A binder for this site faces two kinds of chemistry: a strand edge whose backbone offers hydrogen bonds, and a neighboring helical surface where hydrophobic side chains lie among charged ones. The target is a putative quinol monooxygenase from Alphaproteobacteria.

Target sequence: MVSLMAIIRCKPGSVETVLGALLAVGDYVKAHEAGTLDYVVIRSTDDPSILITQERFADAAAMTAHNDGDGSKAFFSATIGLLGEVTVHVGDVVNAVSAKR

The starting design is an 88-residue minibinder: DDDDDEELEELWERFIAARREVRARARAAAEENGPNPSYSLTETINFYYDDDGDLSYLLIKVAVTFGSPDSDEPLVLDAEARVPARRR

Folding the sequences together gives this model.
Amino acid sequence: MVSLMAIIRCKPGSVETVLGALLAVGDYVKAHEAGTLDYVVIRSTDDPSILITQERFADAAAMTAHNDGDGSKAFFSATIGLLGEVTVHVGDVVNAVSAKR
Amino acid sequence: DDDDDEELEELWERFIAARREVRARARAAAEENGPNPSYSLTETINFYYDDDGDLSYLLIKVAVTFGSPDSDEPLVLDAEARVPARRR
């Protein structure tokens, strides 16, 4: 199980368009990506230009299928020219606990 | 505008190919330096624009950090690729 966190710095004035594109990725994930186990979109409360995703994949192959897939392609197309920087952290999931079950 | 769609498609294909290559190079270098399951990967994609505000190129950097059994200090290995926005 692989975890990915992306920190997306949008160009000035672009954040709402990029946010919409991230939500569309979520719709694609729900419909098509069984190997994408979690997809969370986060708006930074401290910097209005920063969006964050927290993602979990069944394995590295599922992460690659997401990164190279049609959902990510659509995101790339919708946001080209709107981004300054994307930082991605990938790691193995050591433990995952939900307090409310 | 059909031409724009084809150009964007080509940029996407070059981007994912470069991203795969940079990650593979960084991972291969880490594997040459010891046993491999517990390491982390950090990727940074920077978007550079020309004076007219048009995208000029992307720079993809990947760093892999892992522990060495013979050292307390983590080892960091990296790779990078530049992806021009237009093919030339």

All structures and binding outcomes here come from computation, not measurement. The binder's first helix lies across target Phe76, while its first strand pairs with the target strand running from Gly84 to Val90. Each round makes several replacements in the current lead, initially the starting design.

Q: What happens when round 1 changes binder Leu8 to Ala, Glu43 to Lys, Asn46 to Phe and Tyr49 to His?

A: The design ranks lower than the current lead. In the helix, Ala8 hardly reaches target Phe76, Ser77 and Ile80, which leucine covers. In the strand, Phe46 loses the hydrogen bond to target Glu85, and His49 loses the one to the backbone of target Leu83. Lys43 adds contact with target Val88, apparently too little to compensate.

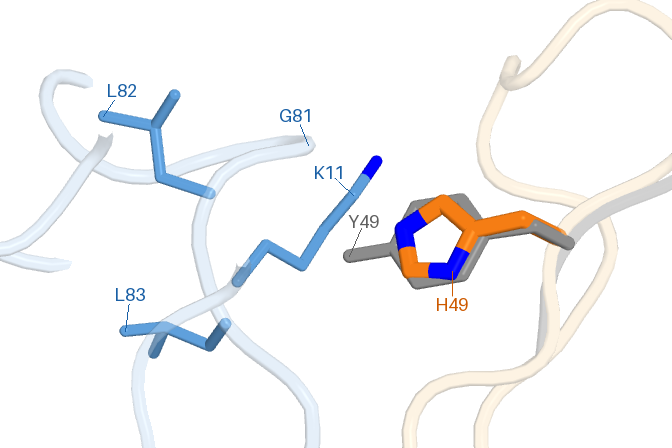
Tyr49 to His near target Lys11, Gly81 and Leu83, with the old side chain gray, the new one orange and target residues blue. Here and below, any dashes link polar atoms that lie close in one sampled model; some don't hold up in repeat predictions, and the text doesn't count them.

Q: How do Arg23 to Ser, Phe47 to Leu and Gly53 to Ala fare in round 2?

A: They are predicted to be strongly deleterious. Binder Phe47 rests against target Leu83 and Gly84 and forms a backbone hydrogen bond with the latter, whereas leucine only grazes them. Hydrogen bonds to target Glu85 and His89 also disappear, suggesting a loosened strand. Ser23 and Ala53 give up only marginal contacts.

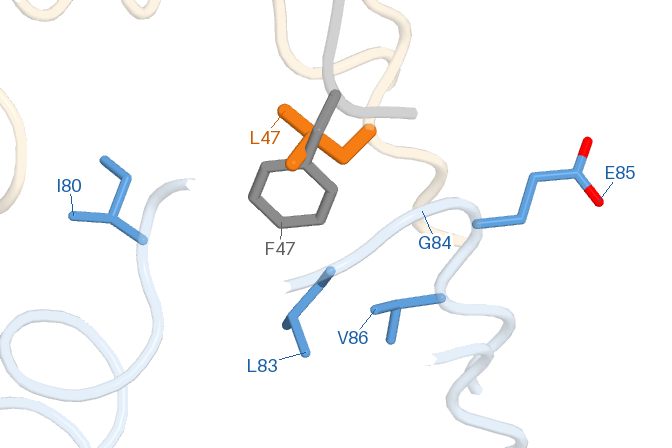
Phe47 to Leu beside target Ile80, Leu83 and Gly84.

Q: Round 3 combines Ser40 to Ile, Glu43 to Phe, Phe47 to Thr and Tyr49 to Trp. Where does it rank?

A: It ranks lower. Phe43 gains contact with target Val88, but farther along the strand Thr47 loses the bond to target Gly84, and Trp49 retains only its contact with target Gly81. Binder Leu8 and Leu11 also disengage from target Ile80.

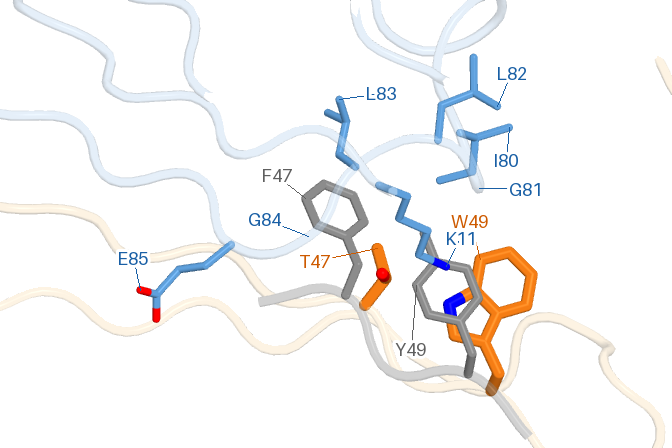
Phe47 to Thr and Tyr49 to Trp near target Lys11, Gly81 and Leu83.

Q: What comes of Glu10 to Ser, Ile16 to Val and Thr42 to Val in round 4?

A: The set is predicted to be neutral and is not kept. Val42 still lies against target His89 without threonine's hydrogen bond, so that bond seems dispensable. Val16 preserves the helix's contact with target Asp68, and position 10 is outside the interface.

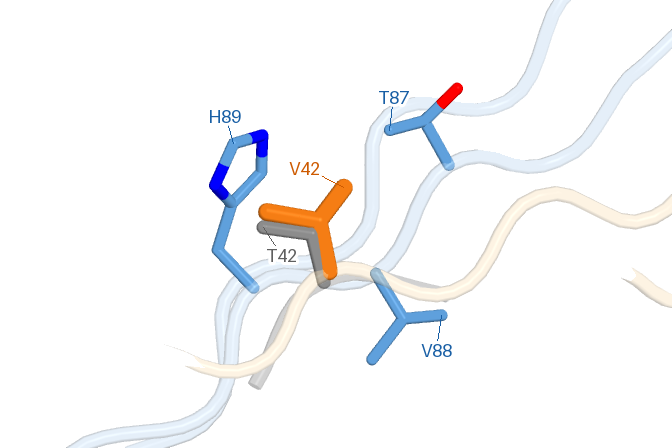
Thr42 to Val beside target Thr87, Val88 and His89.

Q: What is the effect of round 5, with Pro37 to His, Glu43 to Ile, Phe47 to Leu and Gly53 to Asp?

A: This variant ranks far lower. The binder shifts, so the backbone at position 43 pairs with target Val86 instead of Val88. Leu47 has no stable partner, nor do loop residues His37 and Asp53. Losing the ring at 47 may help the strand slip out of register.

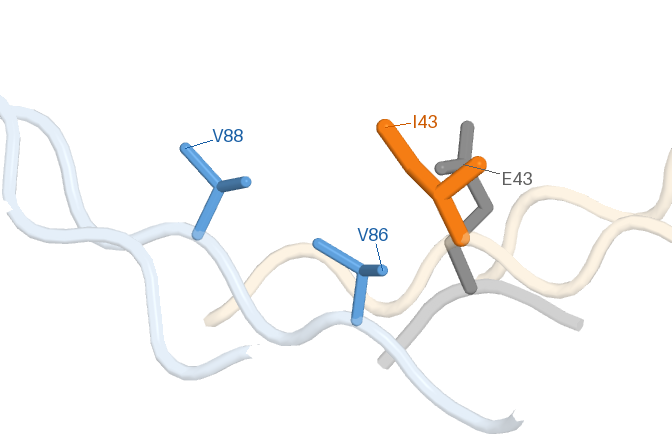
Glu43 to Ile near target Val86 and Val88, with the old binder laid onto the new pose.

Q: Round 6 tries Asp5 to Arg, Ile16 to Val, Arg23 to Gln and Asp52 to Asn. How does it compare?

A: It ranks about level, so the current lead stays. Val16 again meets target Asp68, while Gln23 drops arginine's faint contacts around target Met63 and Val88. Positions 5 and 52 make no lasting contact, which may explain why their changes in charge are tolerated.

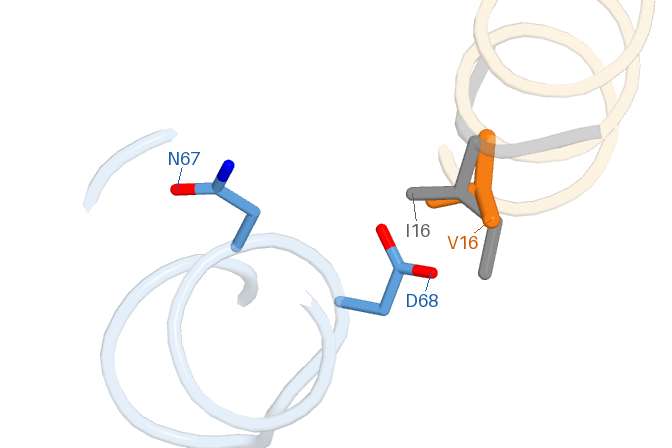
Ile16 to Val near target Asn67 and Asp68.

Q: What follows from Phe15 to Met, Glu43 to Leu and Phe47 to Lys in round 7?

A: The prediction is strongly deleterious. The binder cannot be placed reliably, so its new contacts are unknown. Plausible causes are the removal of a ring facing target Phe76 and the arrival of a charge where Phe47 meets the target's hydrophobic Leu83.

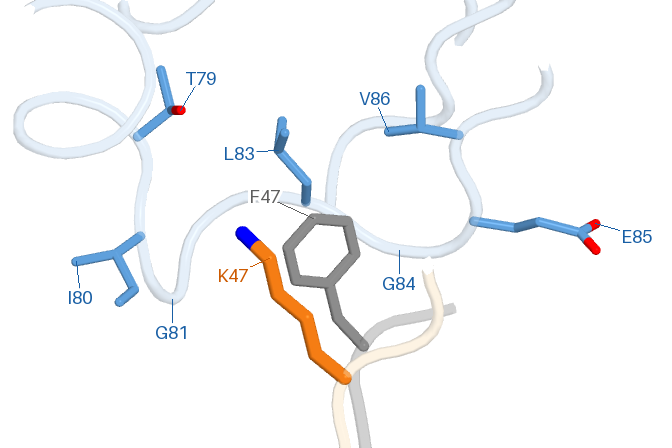
Phe47 to Lys with target Ile80, Leu83 and Gly84.

Q: Where do Glu7 to Gln, Thr42 to Val, Asn46 to Arg and Leu58 to Ile leave the design in round 8?

A: It ranks higher and becomes the current lead. The long, positive Arg46 forms a salt bridge with target Glu85, where asparagine offers a hydrogen bond. Ile58, on the second strand, settles against target Phe76, which leucine only brushes. Val42 stays against target His89, and Gln7 makes no lasting contact. The salt bridge and closer hydrophobic fit are likely contributors, though neither is tested alone.

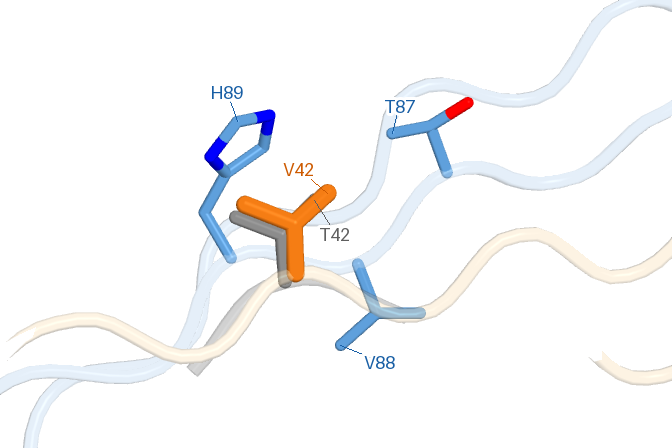
Thr42 to Val with target Thr87, Val88 and His89.

Q: How does the design respond to Trp12 to Met, Phe15 to Val and Val42 to Gly in round 9?

A: It ranks lower. Binder Trp12 spans target Asp68, Ser72, Lys73 and Phe76, but methionine reaches only Lys73 and Phe76. Val15 still meets target Phe76, while Gly42 has no side chain to lay against target His89. Binder Glu9 also loses its salt bridge with target Lys73. Smaller residues seem to leave this surface underfilled.

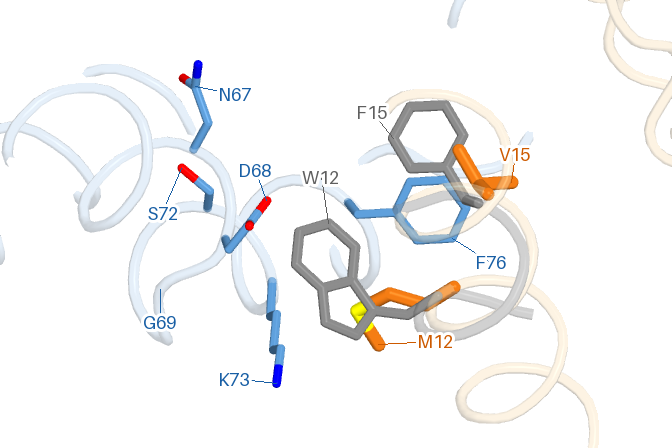
Trp12 to Met and Phe15 to Val near target Asp68, Lys73 and Phe76.

Q: Round 10 brings Phe15 to Tyr, Leu41 to Phe, Tyr49 to Trp and Gly53 to Ala. What is predicted?

A: The combination is predicted to be deleterious. Tyr15 keeps contact with target Phe76, and Phe41 adds side-chain contact with target Val90. Trp49 still meets target Lys11 and Gly81 but lacks tyrosine's hydrogen bond to the backbone of target Leu83, a possible cause of the decline.

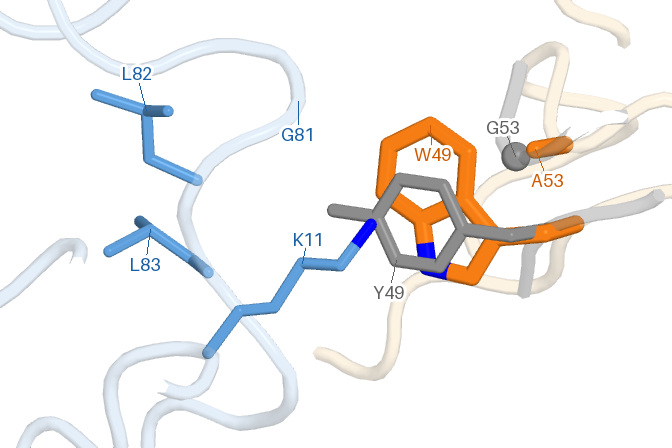
Tyr49 to Trp and Gly53 to Ala near target Lys11, Gly81 and Leu83.

Q: What about Trp12 to Arg, Arg20 to His and Phe47 to Leu in round 11?

A: The result ranks lower. Arg12 hydrogen-bonds to the backbone of target Asp68 and Gly69 but covers less of the helix than tryptophan. His20 trades a salt bridge with target Asp68 for a hydrogen bond. Leu47 keeps its backbone bond to target Gly84 but fits less closely there. The new polar bonds apparently cannot offset these losses.

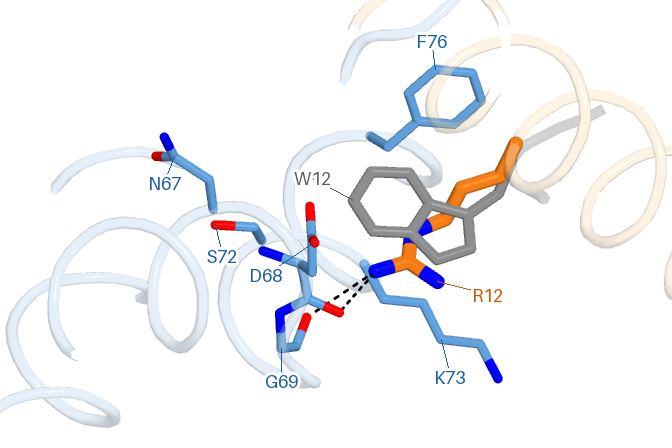
Trp12 to Arg beside target Asp68, Gly69, Lys73 and Phe76.

Q: How does round 12 turn out, with Asp1 to Ser, Asp4 to Glu and Arg23 to Gln?

A: These replacements are predicted to be beneficial and are carried into the current lead. The contacts do not explain why. None of the new residues steadily touches the target, and binder Leu41 even loses its backbone bond to target Val90.

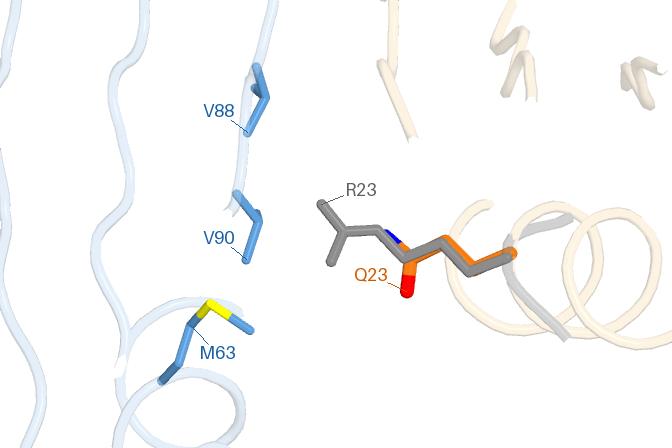
Arg23 to Gln with target Met63, Val88 and Val90.

Q: Round 13 introduces Glu43 to Ile, Tyr49 to Asp and Gly53 to Lys. Where does it land?

A: It ranks below the current lead. Asp49 forms a salt bridge with target Lys11 but gives up tyrosine's fit against target Gly81 and its bond to target Leu83. Ile43 preserves backbone pairing, and Lys53 finds no partner. Charge pairing seems a poor substitute for tyrosine's ring and hydroxyl.

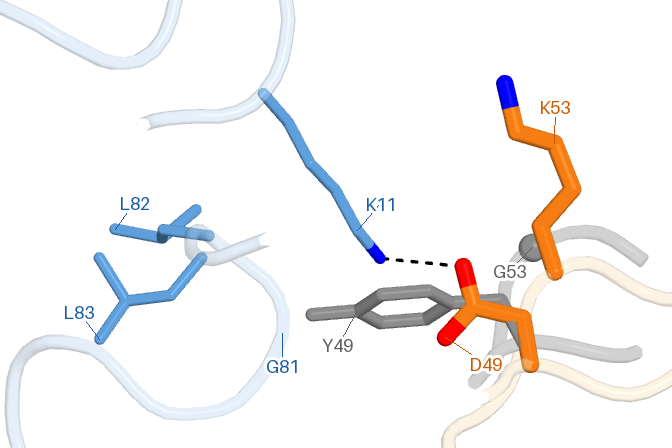
Tyr49 to Asp and Gly53 to Lys near target Lys11, Gly81 and Leu83.

Q: What do Arg19 to Ala, Val42 to Ala, Arg46 to Phe and Phe47 to Leu do in round 14?

A: They send the design far down the ranking. Phe46 touches target Glu85 but cannot pair with its charge, and Leu47 again fits less closely at target Gly84. Binder Leu8 also leaves target Phe76 and Ser77. The alanines change less: Ala42 still meets target His89, and Ala19 loses only a glancing contact with target Asn67.

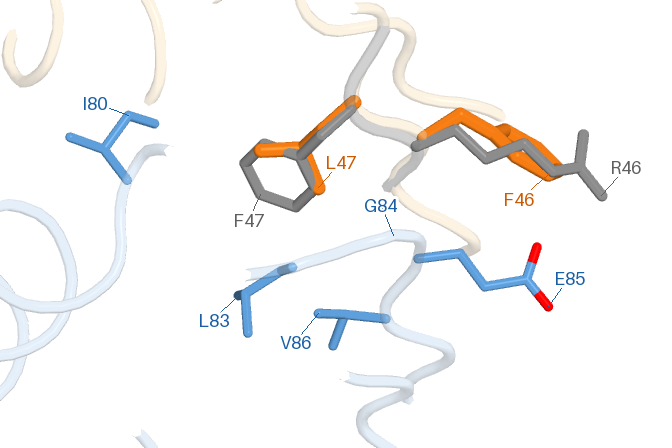
Phe47 to Leu and Arg46 to Phe beside target Leu83, Gly84 and Glu85.

Q: What is the outcome of Glu6 to Arg, Thr44 to Val and Gly67 to Thr in round 15?

A: The prediction is neutral, and the current lead stands. Valine resembles threonine in shape and keeps its contact with target Glu85, suggesting that the hydroxyl is unnecessary. Binder positions 6 and 67 stay clear of the target.

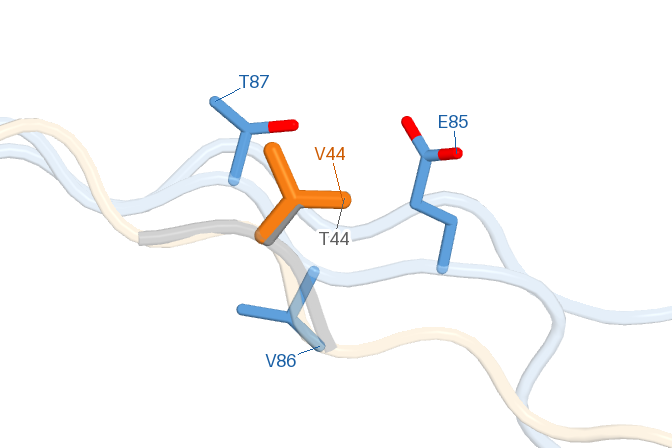
Thr44 to Val near target Glu85, Val86 and Thr87.

Q: Round 16 changes Leu41 to Tyr, Val42 to Asn, Glu43 to Asn and Ile58 to Gln. How does it fare?

A: It ranks much lower. Polar Gln58 scarcely reaches target Phe76, and binder Leu8 loses that ring too. Asn42 and Asn43 maintain the contacts with target His89 and Val88, while position 41 remains peripheral. Poorer hydrophobic cover of target Phe76 is a reasonable explanation.

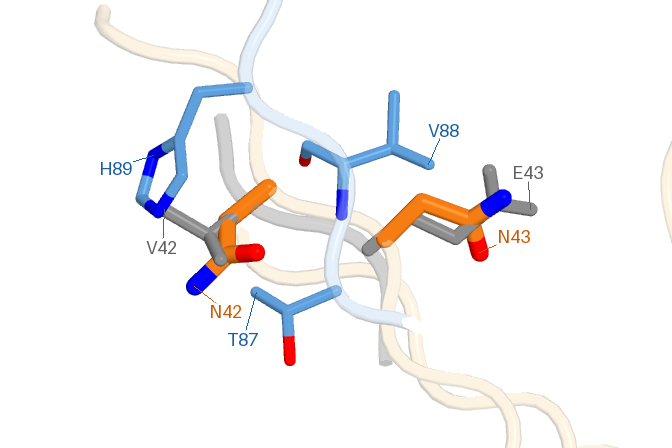
Glu43 to Asn and Val42 to Asn beside target Thr87, Val88 and His89.

Q: How do Glu10 to Ser, Thr44 to Leu and Tyr48 to Glu compare in round 17?

A: The ranking is essentially unchanged, and they are not adopted. Leu44 lies against target Glu85 as threonine does. Positions 10 and 48 have no stable target partner, so this ring, unlike its neighbors in the strand, appears expendable.

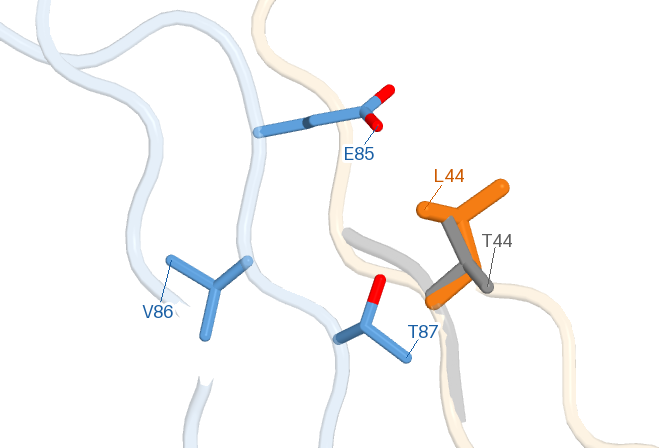
Thr44 to Leu near target Glu85, Val86 and Thr87.

Q: What happens with Leu11 to Arg, Phe47 to His and Tyr49 to Leu in round 18?

A: They are predicted to be severely deleterious. Arg11 loses leucine's contact with target Ile80, and binder Leu8 leaves target Phe76 and Ile80. His47 finds hydrogen bonds to target Lys11, Gly81 and Leu83 but abandons the pairing with target Gly84, and Leu49 cannot supply tyrosine's hydrogen bond. Added polarity seems ill suited to this hydrophobic patch.

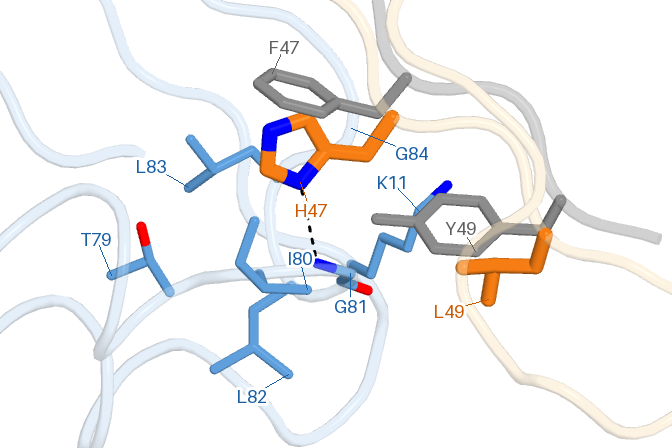
Phe47 to His and Tyr49 to Leu near target Lys11, Ile80, Gly81 and Leu83.

The best design overall comes from round 12, includes the replacements of round 8 and ranks higher than the start: SDDEDEQLEELWERFIAARREVQARARAAAEENGPNPSYSLVETIRFYYDDDGDLSYILIKVAVTFGSPDSDEPLVLDAEARVPARRR

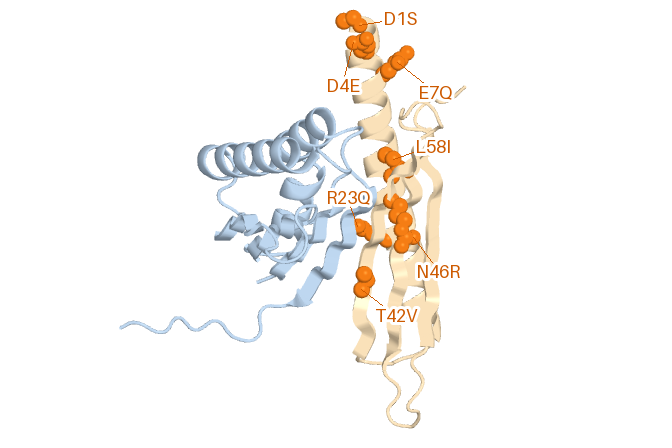
The final complex, with the target pale blue, the binder pale orange and side chains that differ from the start as orange spheres.

The predictions favor a binder strand whose backbone at positions 43, 45 and 47 pairs with target Val88, Val86 and Gly84. Along it they favor Phe47 against target Leu83, Tyr49 bonded to that residue's backbone, and a positive Arg46 opposite target Glu85. Valine serves at 42, and threonine, valine or leucine at 44. Around target Phe76 and Ile80, they favor substantial hydrophobic side chains: binder Leu8, Leu11, Trp12, Phe15 and Ile58. At the rim, binder Glu9 and Arg20 complement the charges of target Lys73 and Asp68.

The predictions disfavor shrinking the hydrophobic cluster or making it polar, even when new hydrogen bonds appear. Every round that replaces binder Phe47 or Tyr49 ranks lower. So does every round that replaces binder Glu43, although its backbone bond usually survives. Because replacements always come in groups, each preference for a single position remains an inference.